# Side-chain preferences of an antibody Fv against an Amphi-Trp domain-containing protein

The target is an Amphi-Trp domain-containing protein from Bacillales: MSFIYKVLVSDMELLAAALSEVNVTVAVKSGAGVVEPGGPIRAYTPNSVRIRGLSYNRELHEFRVTLEWKEQN

The starting antibody Fv is: VH: QVQLVQSGAEVKKPGASVKVSCKASGYTFTSYQIHWVRQAPGQGLEWMGWIVPGAGSTNYAQKVQGRVTMTADTSTSTAYMDLRSLRSDDTAVYYCARREHEAGLLVWGQGTTVTVSS VL: DIVMTQTPLSLSVTPGQPASISCKSSQSLVDDFGENPLYWYLQKPGQPPQLLIYEASKRFSGVPDRFSGSGSGTDFTLKISRVEAEDVGIYYCMQALPSPYTFGQGTKVEIK

Backbone model:
């Protein structure tokens, strides 16, 4: 089994994730890696997303939802 | 109940290394950052860095950059802080703490005293 | 790095009297959501720090209501309405605007 993730970019995607309370992982876009291992989105603005009481700038960060990749037999 | 239990006290000479362990229980280890904070005798708290267990991402305070390595073993739910090239001013109590949702650094280990003396 | 400056560094308080501790940050801590990631801890002798206040003004569960936090931006205050013997220790503010986290120098509170 391997995992694939979807990147949340638009306000609609962020809203859908917030309403569903899915676990969202945050990574730095520059490739420095994951900074937030996961939590629900509590709020967002045009500039930022709030997870775990911290604000993550949308221009500098990538917001990921893990999707399960399954092989069909 | 969430717990962080740290390894025992260490006495080291200047130039040596120390590796402090922090065993986590009561939660999903890979879902929270682990932070390391130290406190020299009679001094305040000093943040050293964090690790994201599983992903392996780290962030280190500039003062210890190049001398510290933070790792985590997800099979044993244990975080490690390895500090190299020890100096006398590294003498401190070293704490691990879990970064909570909104509550910041809420759950702390009991602390590990590291003494660096010639 | 954001510098956190606490005043006073030491307080000696008559039991039952109020205490007030100031914490000032070298830059604004207010985020896009109007929240301040500013925390107050009490460290009793021989113990790790324990959380009192999170997000500048929110009292953590189980913390007595004689503790209150206030402030926004750069100026923050912890107040103890009536100091009790169990409140003795060193109080720290901490900011958690994204890394690095920084602490104030600490305020030692004693009963006189």
């Amino acid at each position: 089994m391997s995992f694939i993730y979807k990147v949340l970019v638009s306000d609609m995607e962020l809203l859908a994730a917030a309403l569903s309370e899915v676990n969202v992982t945050v990574a730095v876009k520059s490739g420095a890696g994951v900074v937030e291992p996961g939590g629900p989105i509590r709020a967002y603005t045009p500039n930022s997303v709030r997870i775990r009481g911290l604000s993550y700038n949308r221009e500098l960060h990538e917001f990921r939802v893990t999707l399960e990749w399954k092989e069909q037999n | 109940q969430v717990q962080l239990v740290q390894s025992g006290a260490e006495v080291k000479k200047p130039g040596a290394s120390v590796k402090v362990s922090c065993k986590a229980s009561g939660y999903t280890f890979t879902s929270y950052q682990i932070h390391w904070v130290r406190q020299a005798p009679g001094q305040g708290l000093e943040w050293m860095g964090w690790i994201v267990p599983g992903a392996g991402s780290t962030n280190y305070a500039q003062k210890v950059q190049g001398r510290v390595t933070m790792t985590a073993d997800t099979s044993t739910s244990t975080a490690y802080m390895d500090l190299r090239s020890l100096r006398s001013d590294d003498t401190a109590v070293y704490y691990c703490a879990r970064r909570e949702h909104e509550a910041g650094l809420l759950v702390w280990g009991q602390g590990t005293t590291v003494t660096v003396s010639s | 790095d954001i510098v956190m400056t606490q005043t006073p560094l030491s307080l000696s308080v008559t039991p039952g009297q109020p205490a007030s501790i100031s914490c000032k940050s070298s830059q604004s801590l207010v985020d896009d959501f109007g929240e301040n990631p500013l925390y107050w801890y009490l460290q009793k002798p021989g113990q790790p720090p324990q959380l009192l206040i999170y997000e500048a003004s929110k009292r953590f569960s189980g913390v007595p209501d004689r503790f209150s936090g206030s402030g926004s931006g750069t100026d923050f205050t912890l107040k103890i309405s009536r100091v009790e013997a169990e409140d003795v220790g060193i109080y720290y503010c901490m900011q958690a605007l994204p890394s690095p986290y920084t602490f104030g120098q600490g305020t030692k509170v004693e009963i006189k």

Residues are numbered sequentially along each chain. The heavy chain meets a target loop bearing Val34, Val35 and Pro37, and also reaches target Arg52 and Leu54. The light chain covers target strand residues Ala43 to Thr45, Ser48 to Arg50, and Ser55.

All structures and changes in binding are computed, not measured. Each mutant is built on, and compared with, the best design so far, called the template.

## 1. Heavy-chain S57T

With S57T, predicted affinity roughly matches the template's, and the swap is not kept. Like serine, threonine at this CDR-H2 position rests against target Val34 and hydrogen-bonds to its backbone, so the extra methyl group seems tolerated.

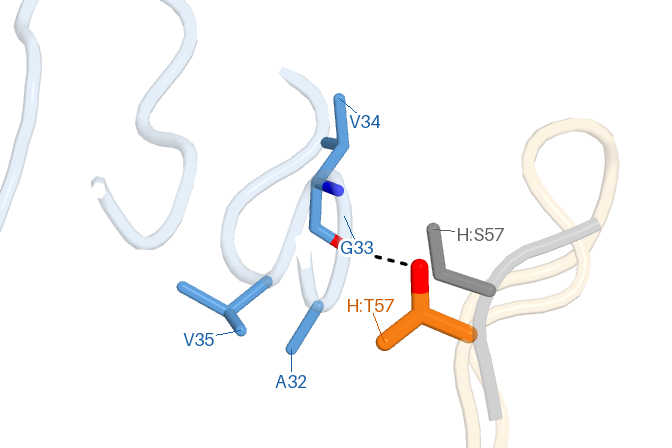
Heavy-chain S57T beside target Gly33, Val34 and Val35, with the old side chain gray, the new orange and the target blue. These views use one predicted model apiece and draw its polar contacts as dashes; the text follows the consensus of the predictions, so the two can differ.

## 2. Heavy-chain S31R with light-chain D32K/F33Q

S31R/D32K/F33Q is expected to weaken the complex greatly. In the template, heavy-chain Ser31 makes a backbone hydrogen bond with target Arg52, light-chain Asp32 bonds to target Ser48, and light-chain Phe33 lies across the strands. The mutant cannot be placed reliably. Lost aromatic packing and added positive charge near target arginines are plausible but inseparable causes.

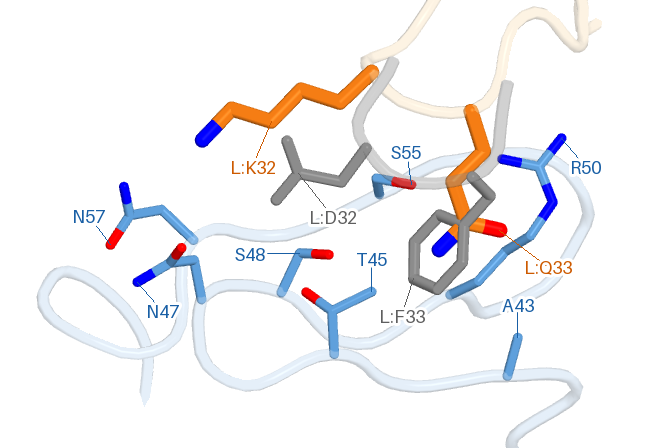
Light-chain D32K/F33Q near target Thr45, Ser48, Arg50 and Ser55.

## 3. Heavy-chain S57D

The computed verdict on S57D is strongly detrimental. No dependable structure emerges, but aspartate would lack the hydroxyl that serine offers the backbone of target Val34, and would put a charge beside a nonpolar residue.

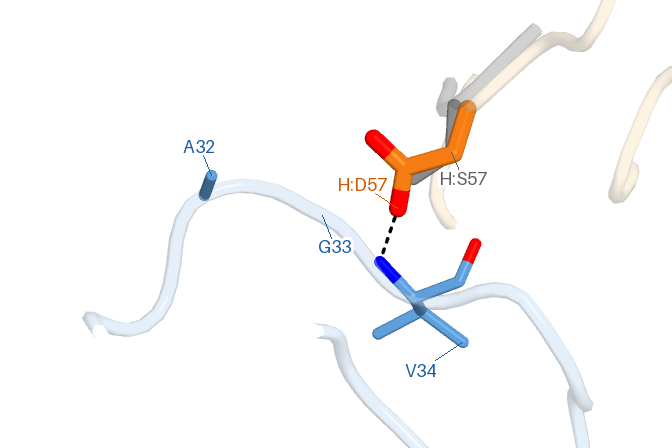
Heavy-chain S57D beside target Ala32, Gly33 and Val34.

## 4. Heavy-chain R99A

R99A appears to have little effect on predicted binding, and the template stands. This CDR-H3 position loses contact with target Leu54, while heavy-chain Ser57 loses its packing against target Val34. Neither contact seems essential.

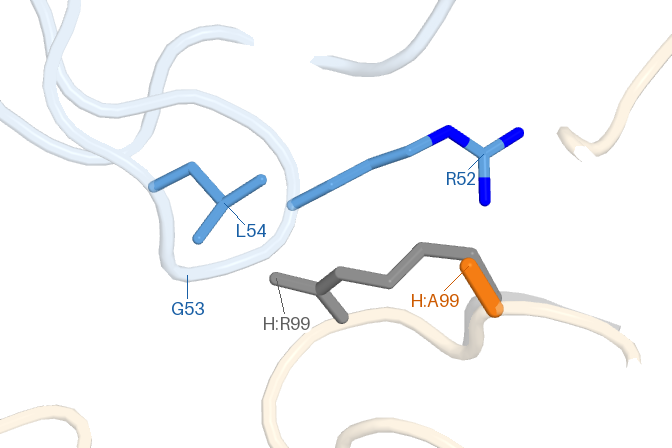
Heavy-chain R99A near target Arg52, Gly53 and Leu54.

## 5. Heavy-chain S31D/E102R with light-chain D31G

The S31D/E102R/D31G mutant is predicted to bind far worse, with an uncertain bound geometry. Light-chain Gly31 cannot keep aspartate's salt bridge to target Arg50, and heavy-chain Arg102 may repel target Arg50 and Arg52. Neither effect is separated from that of heavy-chain Asp31.

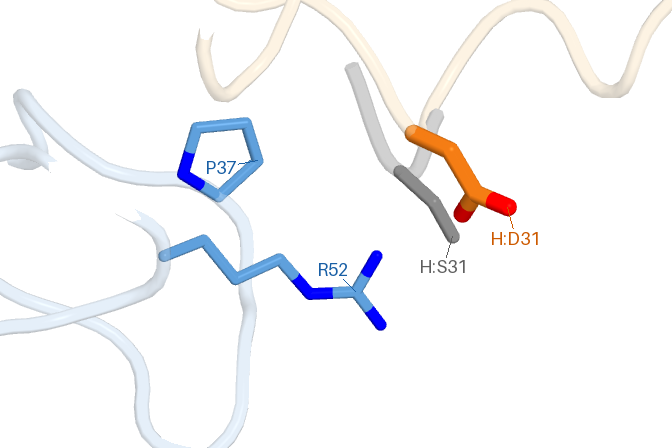
Heavy-chain S31D near target Pro37 and Arg52.

## 6. Heavy-chain E102L

The upshot of E102L is poorer predicted binding. The CDR-H3 glutamate only grazes target Arg50, Arg52 and Gly53, and the leucine mutant has no reliable placement. Negative charge may help near these arginines even without close contact.

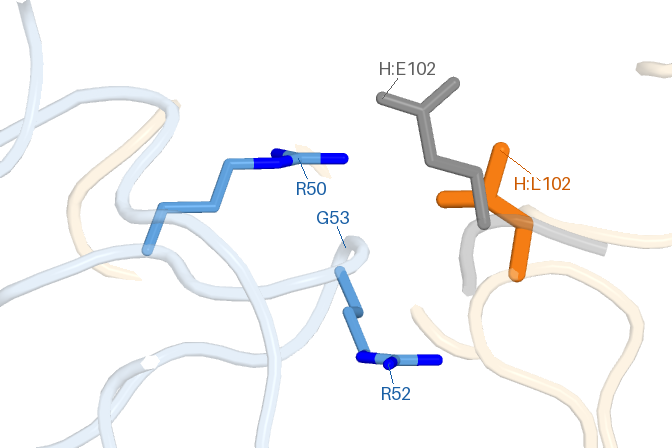
Heavy-chain E102L near target Arg50, Arg52 and Gly53.

## 7. Heavy-chain S57H

With S57H, predicted affinity falls far below the template's. The new contacts are uncertain, but an imidazole ring may be too bulky where serine approaches target Val34. Together with threonine and aspartate, this suggests a preference for a small hydroxyl side chain.

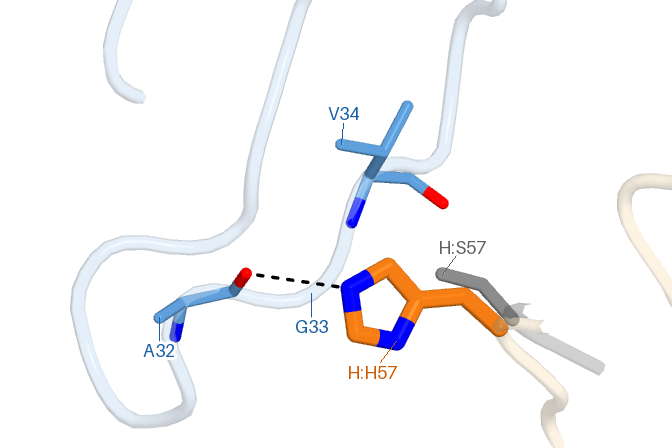
Heavy-chain S57H beside target Ala32, Gly33 and Val34.

## 8. Heavy-chain E102I

E102I is expected to weaken the complex. Like leucine, isoleucine yields no trustworthy structure, again suggesting that hydrocarbon substitutes poorly for a carboxylate near target Arg50 and Arg52.

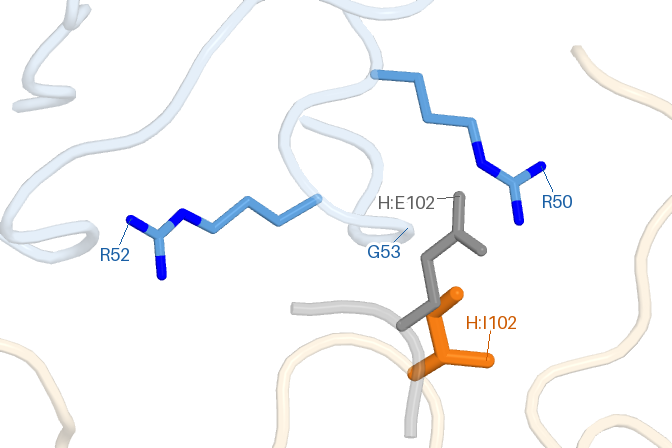
Heavy-chain E102I near target Arg50, Arg52 and Gly53.

## 9. Light-chain E35Y

The computed verdict on E35Y is beneficial, and this mutant becomes the template. Both CDR-L1 side chains lie against target Arg50, but tyrosine may offer its flat guanidinium group a broader surface. Elsewhere, heavy-chain Glu102 gains packing against target Gly53, and heavy-chain His101 loses its hydrogen bond to target Arg52.

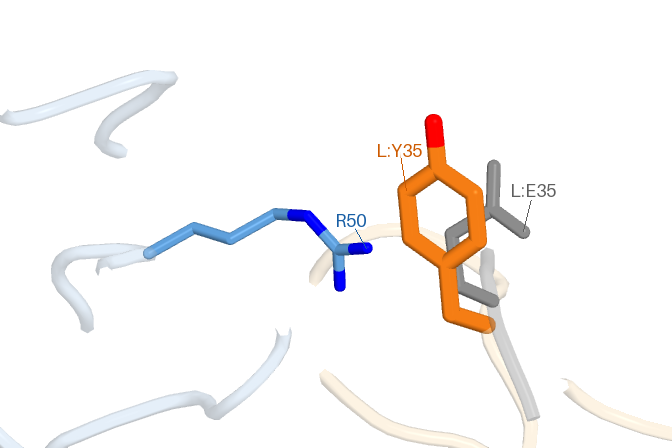
Light-chain E35Y beside target Arg50.

## 10. Heavy-chain H101G

H101G appears to improve predicted binding and is carried forward. Histidine presses against target Arg52, whereas glycine only brushes it and Gly53. Heavy-chain Arg99, however, gains a hydrogen bond to the backbone of target Arg52. Glycine's small size or flexibility may let CDR-H3 settle more favorably.

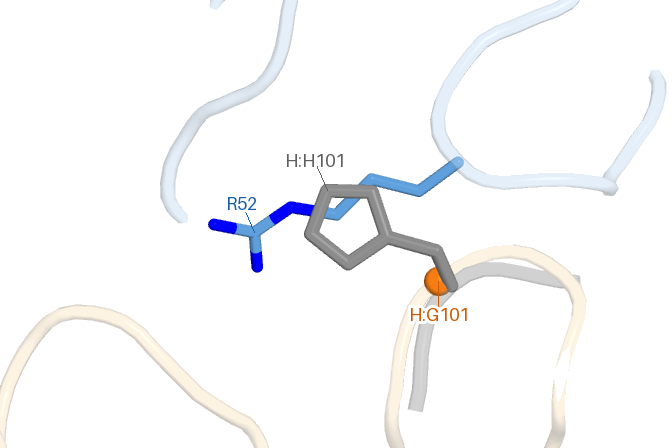
Heavy-chain H101G beside target Arg52.

## 11. Light-chain A96L

The A96L mutant is predicted to bind about as well as the template and is set aside. Alanine and leucine at this CDR-L3 position both merely skim target Leu54, so the added bulk brings no evident packing.

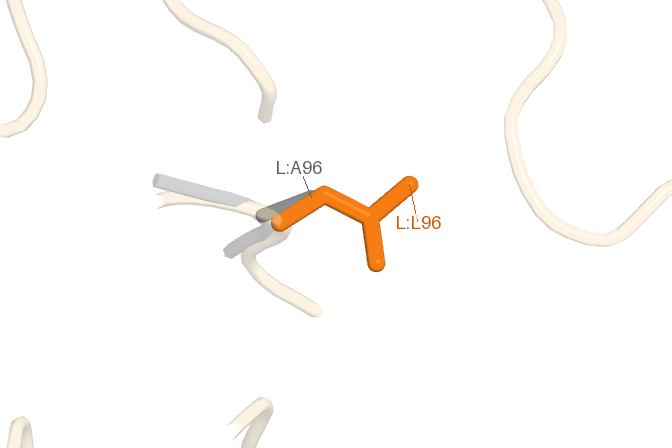
Light-chain A96L, with no target residue close enough to draw.

## 12. Heavy-chain S31N with light-chain P37L/A96V

The net result of S31N/P37L/A96V is improved predicted binding, and all three swaps enter the template. Heavy-chain Asn31 keeps the backbone hydrogen bond with target Arg52. Light-chain Leu37 lightly touches target Gly53 and Leu54, where proline has no stable contact, and light-chain Val96 remains marginal to target Leu54.

Heavy-chain Glu102 loses a salt bridge to target Arg50, and light-chain Asp31 loses packing against target Ser55. These contacts do not readily explain the gain.

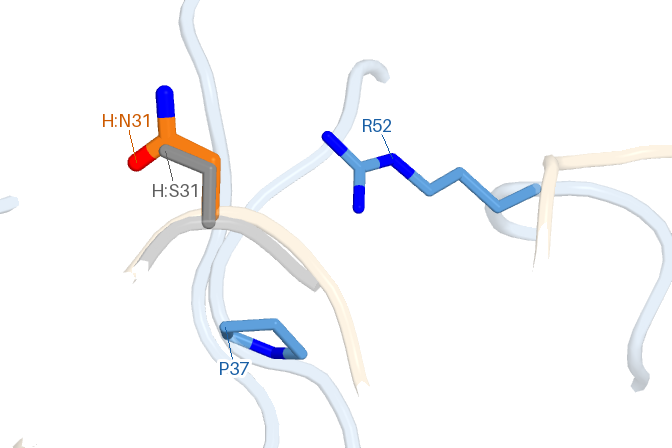
Heavy-chain S31N near target Pro37 and Arg52.

## 13. Light-chain F33W

With F33W, predicted affinity decreases. Tryptophan still covers target Ala43, Tyr44, Thr45 and Arg50, but trades packing against target Ser48, Val49 and Ser55 for hydrogen bonds to the serines. Light-chain Asp32 also loses packing against target Ser48. The new bonds apparently do not compensate for the larger ring's poorer fit.

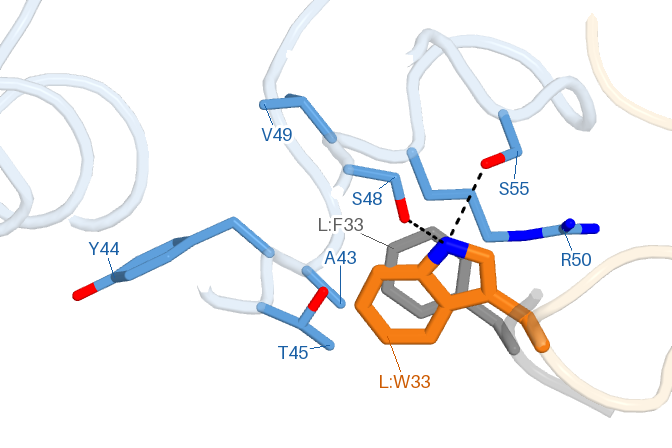
Light-chain F33W against target Ala43 to Thr45, Ser48 to Arg50, and Ser55.

## 14. Light-chain V96A

V96A is expected to leave the complex essentially unchanged, so valine stays. Either residue only grazes target Leu54. This reversion suggests that the gain in mutant 12 comes from heavy-chain S31N, light-chain P37L or both.

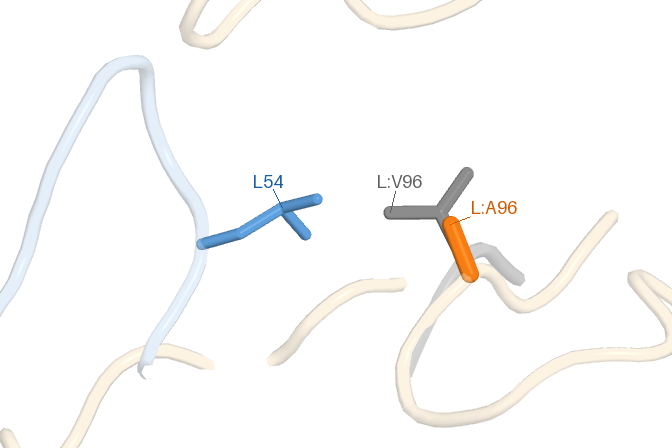
Light-chain V96A near target Leu54.

## 15. Heavy-chain Y32R/E100D with light-chain E55I

The computed verdict on Y32R/E100D/E55I is detrimental. Heavy-chain Arg32 puts a like charge beside target Arg52 in place of tyrosine's packing, and light-chain Ile55 forfeits a salt bridge to target Arg50. Heavy-chain position 100 has no lasting contact either way.

Heavy-chain Asn31 also loses its bond to target Arg52, while heavy-chain Glu102 regains its bridge to target Arg50 but loses packing against target Gly53. Poorer charge pairing is a likely cause, though no swap is isolated.

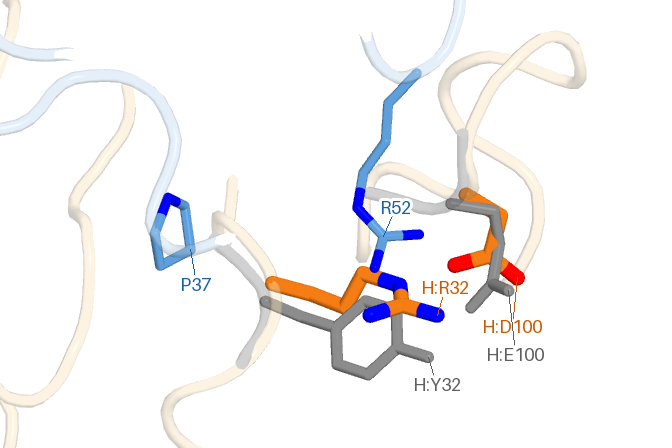
Heavy-chain Y32R/E100D near target Pro37 and Arg52.

## 16. Heavy-chain R99Y

R99Y appears to have little effect on predicted binding, and arginine is retained. Tyrosine preserves both the hydrogen bond to the backbone of target Arg52 and the packing against target Leu54. As with alanine earlier, positive charge seems dispensable here.

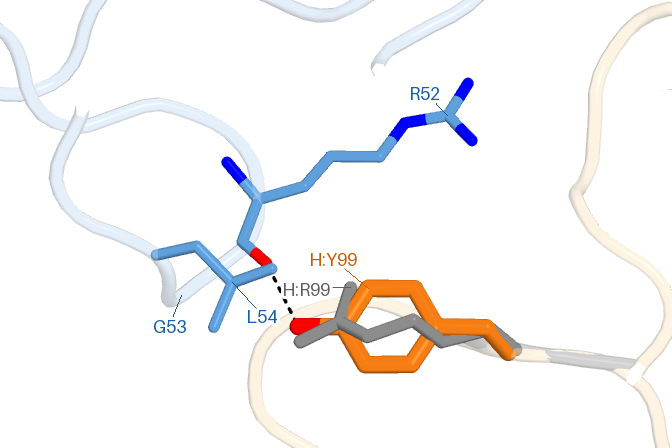
Heavy-chain R99Y near target Arg52, Gly53 and Leu54.

## The final design and the target's preferences

The best design is mutant 12, which carries heavy-chain S31N/H101G and light-chain E35Y/P37L/A96V and is predicted to bind far better than the start. Its sequence is: VH: QVQLVQSGAEVKKPGASVKVSCKASGYTFTNYQIHWVRQAPGQGLEWMGWIVPGAGSTNYAQKVQGRVTMTADTSTSTAYMDLRSLRSDDTAVYYCARREGEAGLLVWGQGTTVTVSS VL: DIVMTQTPLSLSVTPGQPASISCKSSQSLVDDFGYNLLYWYLQKPGQPPQLLIYEASKRFSGVPDRFSGSGSGTDFTLKISRVEAEDVGIYYCMQVLPSPYTFGQGTKVEIK

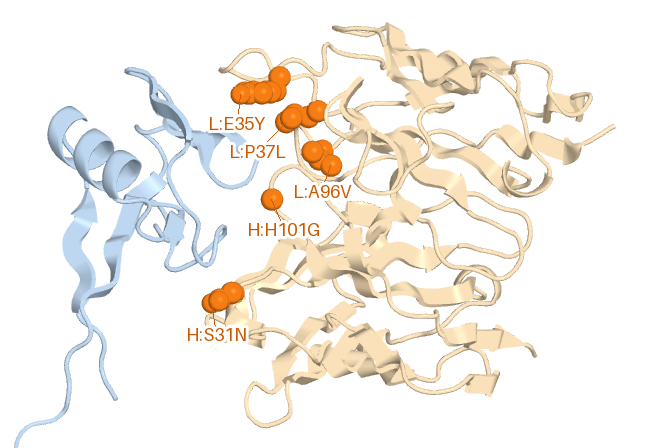
The final complex, with the target pale blue, the binder pale orange and side chains that differ from the start as orange spheres.

The final interface is modelled with confidence. On the target strands, the predictions favor light-chain Phe33 over tryptophan, with neighboring Asp32 bonding to target Ser48 and Ser55. Around target Arg50 they favor acidic and aromatic partners: light-chain Asp31 and Glu55 form salt bridges, and light-chain Tyr35 packs alongside.

At target Val34 to Pro37, heavy-chain Trp50, Val52 and Ala55 supply nonpolar packing and heavy-chain Gln33 bonds to the backbone, though none is varied here. Heavy-chain position 57 favors serine or threonine. Near target Arg52, the preferred heavy chain has Asn31, Tyr32, a small Gly101 and an acidic Glu102. Heavy-chain position 99 and light-chain position 96 tolerate every swap tried.

The predictions disfavor aspartate or histidine at heavy-chain position 57 and branched hydrocarbon side chains at heavy-chain position 102. On the weaker evidence of combined swaps, they also disfavor adding positive charge near target Arg50 and Arg52 or removing the light-chain acids that pair with Arg50.